# Substitutions in a nanobody against FlgN

The target was the flagellar protein FlgN from Sphingomonas: MSEMVLDRLIASQESLIAALDGDEAEAIEQALTGFAEAIGGLKGVAGWRDAPSVVTRVTHALQLAEAARIRTVYLADRPRRQIERLTAAGSGRVAAGLAYGRNGMMRA

The starting nanobody, numbered sequentially along its chain, was: DVQLQASGGGSVQAGGSLRLSCVASQNLSTMSILGWYRQVPGSQRERVALIVGDYTHYAGSVEGRFTISRDNAKNSIYLQMNNLKPEDSAVYYCRALDYRTYWGQGTQVTVSS

The predicted pose of the binder on its target:
């Protein structure tokens, strides 16, 4: 039981590293999904915190996963932020009216 | 924008040592991942060593022989390479990652038998 879960954690860590090597948002998100599954499996194993080597590997995998999450958020959010800035700039004031969108797109 | 400058490559006989350096134009302490990769012509770039927080990771072929380190005061990453083998010959690239990813220009390591 714990050996199979540890093998899955090791595999998920390797997948995260490989996905970060390639720097493709979709691949990184897939690796994060696999990591979440591996961690979910580990949480179901009693006493895993009593094994220092497992705790160390979990700590390292969490650090890798955080780096991956930051990278994927940045990659995924770039086009949206650019569109939002262009939409805000293009939706300048209407010379004669008070009507404008109320979607909460901008607060400035 | 972060610029990385790799240096320290050269020619050495098998069994020898080299130390690679990579100097960043900005503070490295905020980077999530620091690393060294290498590439032989005609092959994909392969991972050699990483630092993630307090964690260091090494490729199996270099473990015990290579040591990655950083000096945040000098904005530098190092790769100490001991007991070099001909199969270690490659162009070595440093990498830094946080929100963005940055690569050094590479430094050639040649190990002769």
């Amino acid at each position: 039981m714990s050996e199979m879960v540890l093998d899955r954690l090791i595999a998920s860590q390797e997948s995260l590293i490989a996905a970060l090597d390639g720097d493709e948002a979709e691949a990184i998100e897939q690796a994060l999904t696999g990591f979440a599954e591996a961690i979910g499996g580990l949480k179901g194993v009693a006493g895993w915190r009593d094994a220092p080597s497992v705790v160390t590997r979990v700590t390292h995998a969490l650090q890798l996963a955080e780096a991956a999450r930051i990278r994927t958020v940045y990659l995924a959010d770039r086009p949206r932020r650019q569109i939002e800035r262009l939409t805000a700039a293009g939706s300048g004031r209407v010379a004669a009216g008070l009507a404008y969108g109320r979607n909460g797109m901008m607060r400035a | 924008d972060v610029q990385l400058q790799a240096s320290g490559g050269g020619s050495v006989q098998a069994g020898g040592s080299l130390r690679l350096s990579c100097v960043a134009s900005q503070n490295l302490s905020t980077m999530s991942i620091l690393g060294w990769y290498r590439q032989v012509p005609g092959s994909q770039r392969e991972r050699v060593a990483l630092i993630v927080g307090d964690y260091t990771h090494y490729a199996g072929s270099v473990e015990g022989r290579f040591t990655i380190s950083r000096d945040n005061a000098k904005n530098s990453i190092y790769l100490q390479m001991n007991n070099l083998k001909p199969e270690d010959s490659a162009v070595y690239y440093c990498r830094a990652l946080d929100y963005r990813t940055y690569w050094g220009q590479g430094t050639q390591v040649t190990v002769s038998s």

All effects on binding described here, and the structures behind them, were predicted by a model, not measured at the bench.

Round 1. G53L, in the nanobody's CDR2, decreased predicted affinity relative to the starting design, which remained the reference. The glycine had only grazed target Q63, and the leucine variant could not be placed reliably. A bulky hydrophobic side chain may have been a poor neighbour for that polar amide.

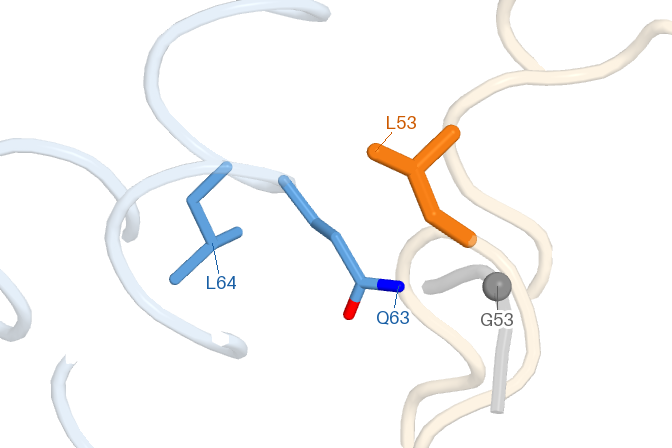
G53L overlaid on the earlier pose, with the old residue in gray, the new one in orange, and target Q63 and L64 in blue. Only one of the repeated predictions is pictured each time, with dashes for its possible hydrogen bonds; the text counts only contacts that most of the models share.

Round 2. With D54T, one position along CDR2, predicted affinity increased. The aspartate had hardly reached target Q63, whereas threonine formed both backbone and side-chain hydrogen bonds with it, and binder Y55 gained packing against target I17. A short, neutral side chain bearing a hydroxyl apparently suited the glutamine. This variant became the reference.

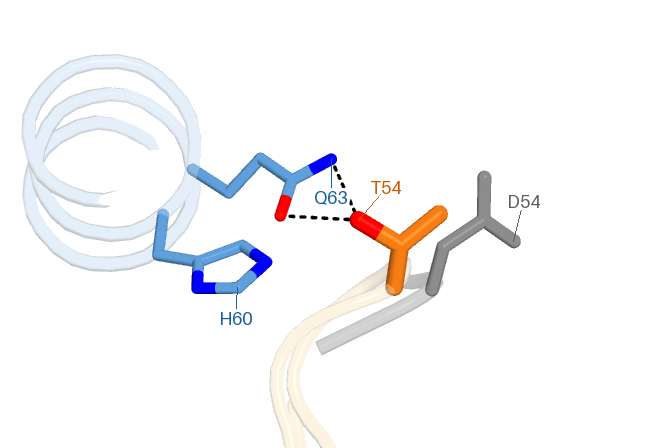
D54T with target H60 and Q63.

Round 3. D98N, in CDR3, decreased predicted affinity and was dropped. The aspartate had made only marginal contact with target I70 and R71, and the variant had no dependable pose. Removing a negative charge near the arginine may have mattered, but the contacts did not establish a cause.

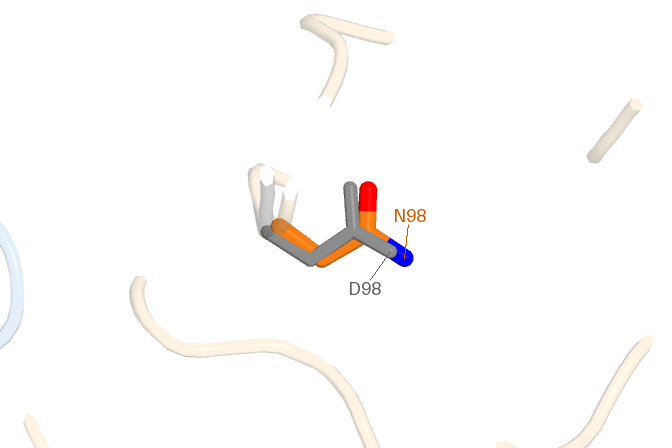
D98N overlaid on the earlier pose, with no target residue near enough to draw.

Round 4. R95F, also in CDR3, brought a large decrease in predicted affinity. The arginine had hydrogen-bonded to the backbone of target L20, which a phenyl ring cannot do. The variant's placement was uncertain, but losing this polar anchor was a plausible cause, and the arginine stayed.

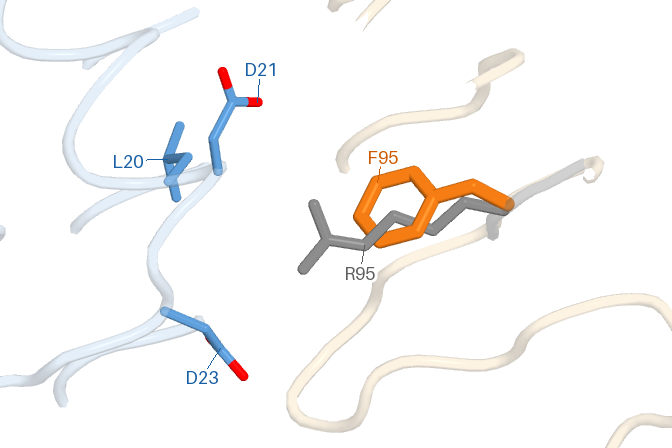
R95F on the earlier pose, beside target L20, D21 and D23.

Round 5. For the CDR2 pair T54K/Y55R, predicted affinity decreased. In the reference, the threonine hydrogen-bonded to target Q63, while the tyrosine bonded to target Q13 and rested against I17 and H60. Two long, positive side chains probably failed to reproduce that fit, although no trustworthy pose emerged and neither substitution could be blamed alone.

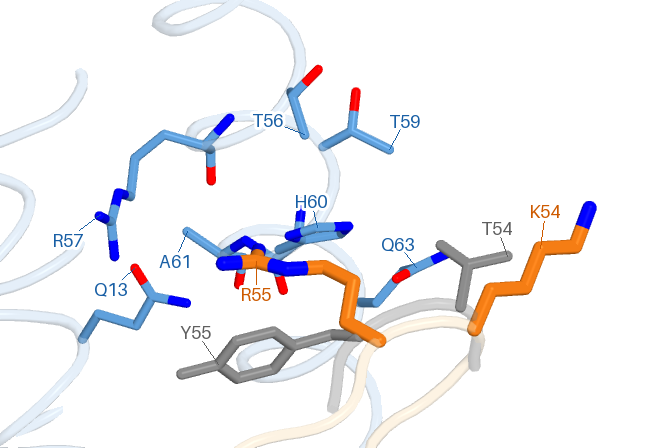
T54K/Y55R on the earlier pose, among target residues including Q13, H60 and Q63.

Round 6. R100K, in CDR3, left predicted affinity essentially unchanged. Lysine lay against target Y74 just as arginine had, suggesting that packing on this ring did not require a guanidinium group. The reference kept its arginine.

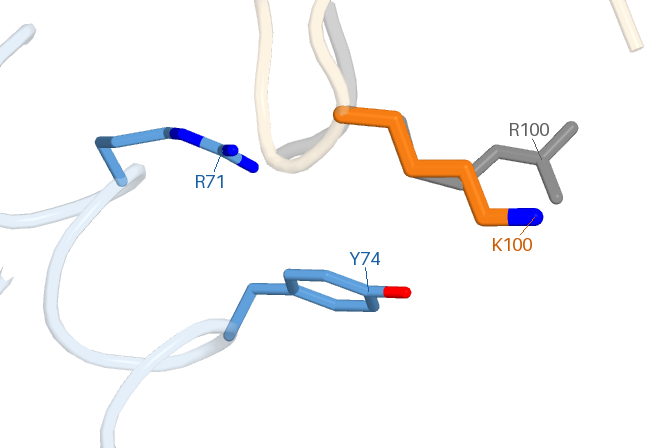
R100K with target R71 and Y74.

Round 7. V52R/R95Q, spanning CDR2 and CDR3, sharply decreased predicted affinity. The valine had packed against target Q63 and L64, and the original arginine had bonded to the backbone of target L20. With no reliable pose, the explanation was tentative: a long, charged side chain may have crowded the valine's site, and glutamine may have fallen short of that backbone. Neither was retained.

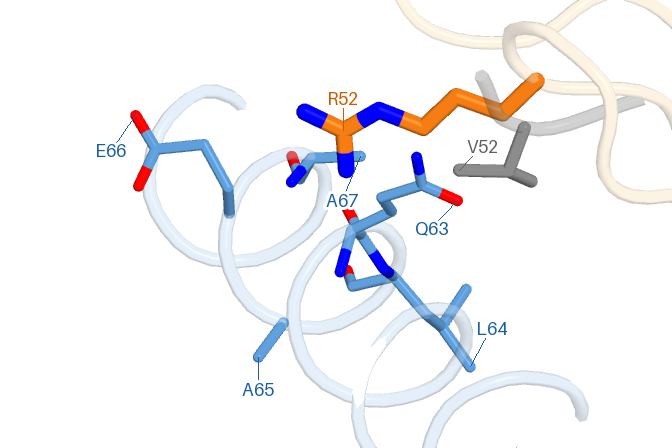
V52R on the earlier pose, with target Q63, L64, A65, E66 and A67.

Round 8. After G53D in CDR2, predicted affinity stayed about level. Unlike glycine, aspartate both packed against target Q63 and hydrogen-bonded to it. Binder Y55 gained packing on target L64, and the binder's D98 backbone and T101 bonded to target R71 and D23, respectively. However, target Q63 lost its packing with binder V52 and its backbone bond with binder T54, and binder R100 came away from target Y74. Gains and losses seemed to cancel, and glycine was kept.

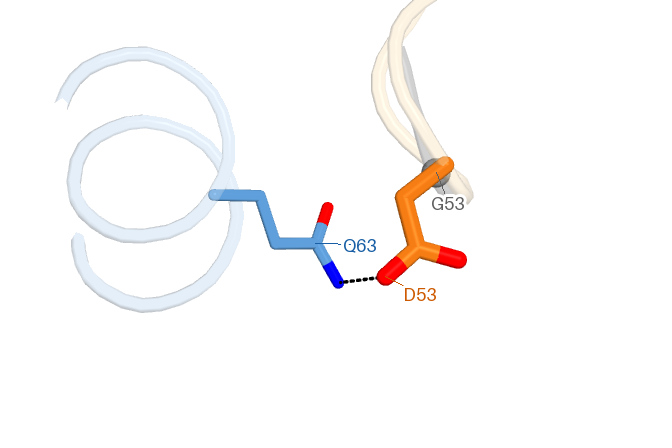
G53D with target Q63.

Round 9. T54D/R100L made no appreciable difference to predicted affinity, so the reference stood. The restored aspartate gave up the hydrogen bonds to target Q63, leucine preserved the packing on target Y74, and binder Y99 picked up target V73. Since threonine had outperformed aspartate in round 2, the leucine may have offset a loss, but it was not tested alone.

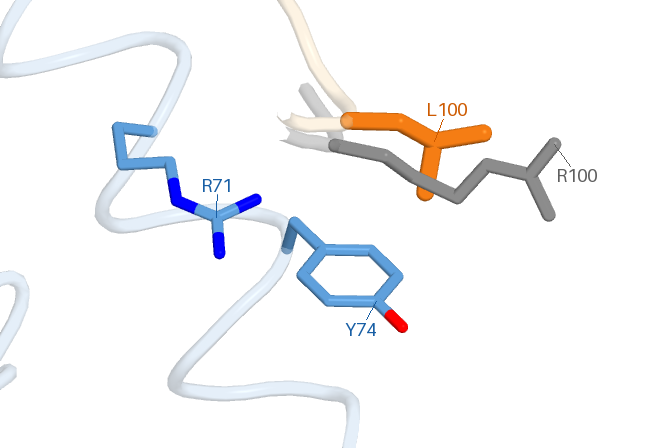
R100L with target R71 and Y74.

Round 10. Y55Q/R100F decreased predicted affinity and was set aside. The tyrosine had engaged target Q13, I17 and H60, and the arginine had leaned on target Y74. The new contacts could not be modelled with confidence. Because binder position 100 had accepted lysine and leucine, losing the tyrosine ring was the likelier cause, though the pair did not isolate it.

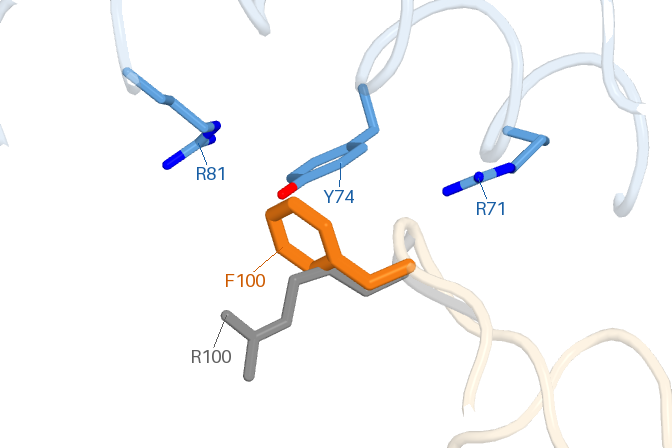
R100F on the earlier pose, with target R71, Y74 and R81.

Round 11. With Y99I in CDR3, predicted affinity decreased. The tyrosine had packed against target Y74 and made a backbone hydrogen bond to target R71. Isoleucine branches close to the main chain and might have disturbed that arrangement, but the pose was too uncertain to tell. The reference was unchanged.

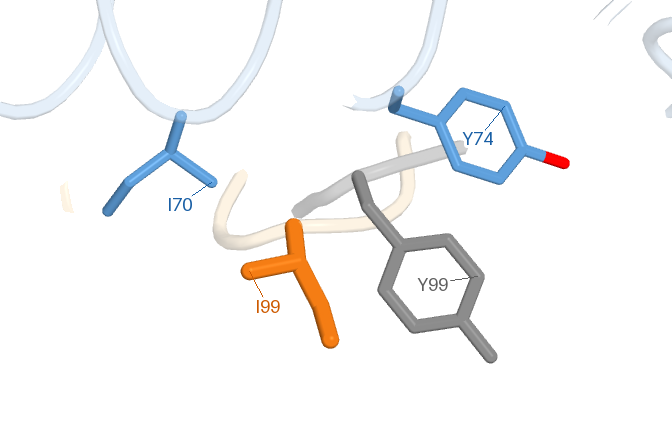
Y99I with target I70 and Y74.

Round 12. V52A/T54I, both in CDR2, produced a large decrease in predicted affinity. Alanine offered less surface than valine for packing against target Q63 and L64, and isoleucine lacked the threonine hydroxyl suited to target Q63. No convincing complex was obtained, so either substitution or both could have been responsible.

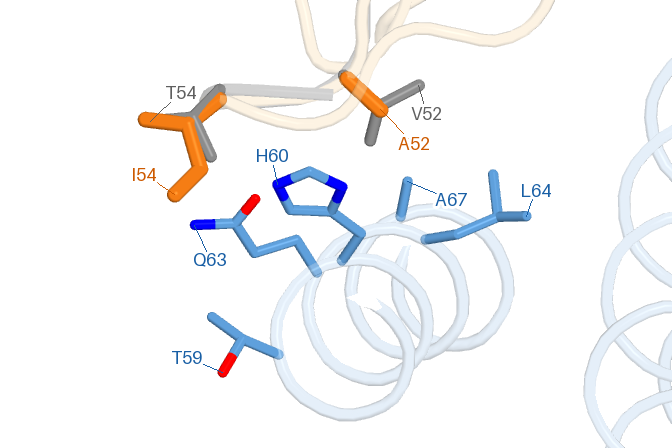
V52A/T54I with target T59, H60, Q63, L64 and A67.

Round 13. Y55L, in CDR2, decreased predicted affinity. Leucine could supply neither the tyrosine's hydrogen bond to target Q13 nor its broad, flat face against target I17 and H60. The variant's position was unresolved, but arginine, glutamine and leucine here had each accompanied a decrease, suggesting a preference for the aromatic ring. The tyrosine stayed.

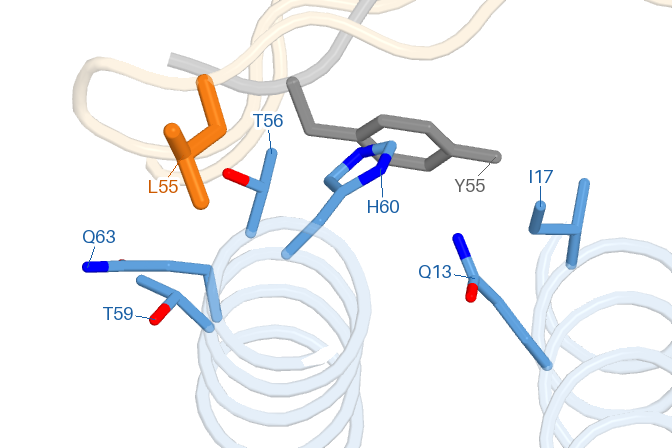
Y55L among target residues including Q13, I17 and H60.

Round 14. I33V, in CDR1, increased predicted affinity. Isoleucine had packed against target L20 and A67, while valine, one carbon smaller, only brushed them. Meanwhile binder Y55 gained packing against target L64, so trimming this side chain may have let CDR2 settle more favorably on the helix. The new reference carried I33V/D54T.

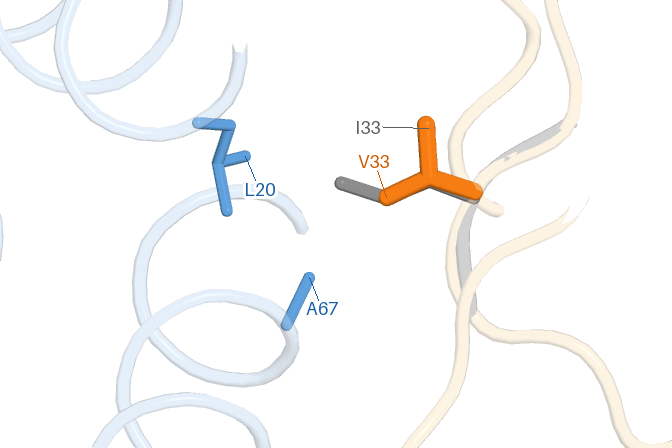
I33V with target L20 and A67.

Round 15. For H57N/Y99Q, in CDR2 and CDR3, predicted affinity increased, and both entered the reference. Asparagine largely gave up the histidine's packing on target I17. Glutamine kept the backbone hydrogen bond to target R71 and the contact with Y74, and also reached target I70, perhaps helped by its slender, flexible chain. Binder R95 gained a salt bridge to target D23. The contributions of the two substitutions could not be separated.

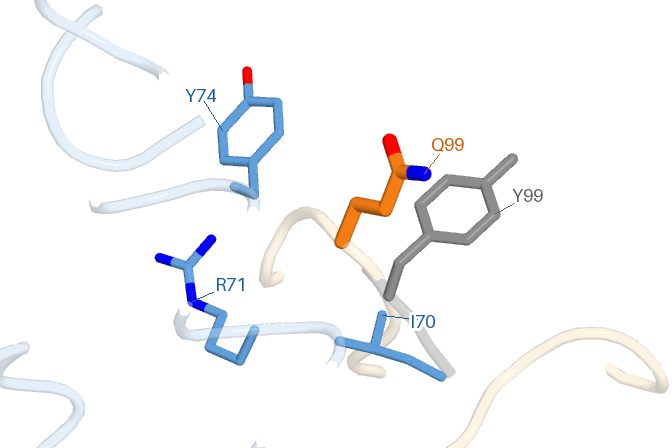
Y99Q with target I70, R71 and Y74.

Round 16. T54Y, in CDR2, decreased predicted affinity and was not carried forward. The threonine's hydrogen bonds to target Q63 gave way to a glancing contact, presumably because tyrosine held its hydroxyl too far from the loop. Binder Y55 regained a hydrogen bond to target Q13, absent from the reference by then, but this evidently did not compensate.

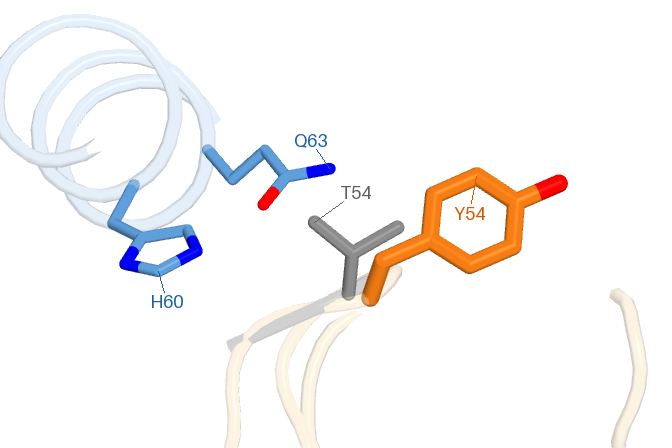
T54Y with target H60 and Q63.

Round 17. G53L/L97W, in CDR2 and CDR3, greatly decreased predicted affinity. The glycine had sat near target Q63 and the original leucine against target R71, but the variant adopted a different pose. Binder L53 packed on target F35, while binder W97 met target A25, I28, E29 and L32 and hydrogen-bonded to E29. The larger side chains may have fitted the original site poorly. G53L had already been unfavorable alone, and the tryptophan's share was unknown.

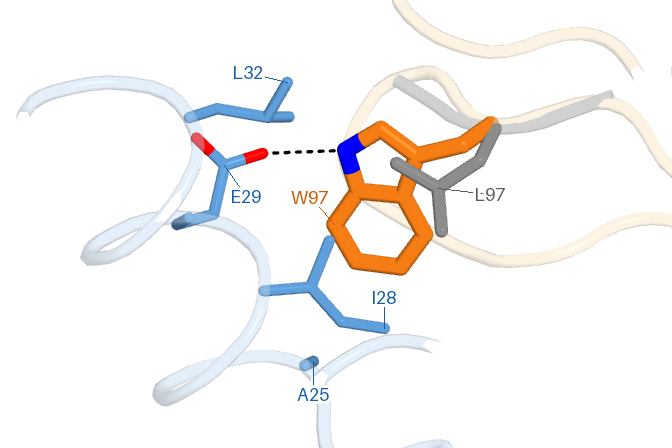
L97W with target A25, I28, E29 and L32, the old binder overlaid on the new pose.

The best design overall was the reference from round 15, carrying I33V/D54T/H57N/Y99Q. Its predicted affinity was far higher than that of the starting nanobody, and its interface was modelled with moderate confidence.

Its sequence was: DVQLQASGGGSVQAGGSLRLSCVASQNLSTMSVLGWYRQVPGSQRERVALIVGTYTNYAGSVEGRFTISRDNAKNSIYLQMNNLKPEDSAVYYCRALDQRTYWGQGTQVTVSS

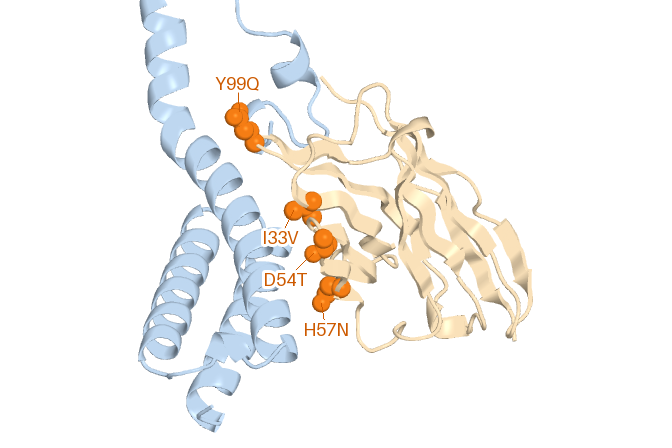
The final complex, with the target in pale blue, the binder in pale orange and the I33V/D54T/H57N/Y99Q side chains as orange spheres.

Against FlgN, the predictions favored polar anchors flanked by closely fitted packing. In CDR2, that meant a small hydrogen-bonding T54 for target Q63, a compact V52 against target Q63 and L64, and an aromatic Y55 across target I17, H60 and L64. In CDR3, a long, positive R95 reached the target's L20 backbone and D23, while binder L97, Q99, R100 and T101 covered target I70, R71 and Y74. Framework Y37 and R47 held target D21, and binder S32 met target A67, though these were never varied.

The predictions also preferred the smaller valine at binder position 33 and the pairing of N57 with Q99, and they tolerated aspartate at 53 and lysine at 100. They argued against replacing binder R95 or Y55, against leucine at 53, bulky residues at 54, asparagine at 98 and isoleucine at 99, and, on the evidence of paired substitutions only, against resizing V52 or enlarging L97.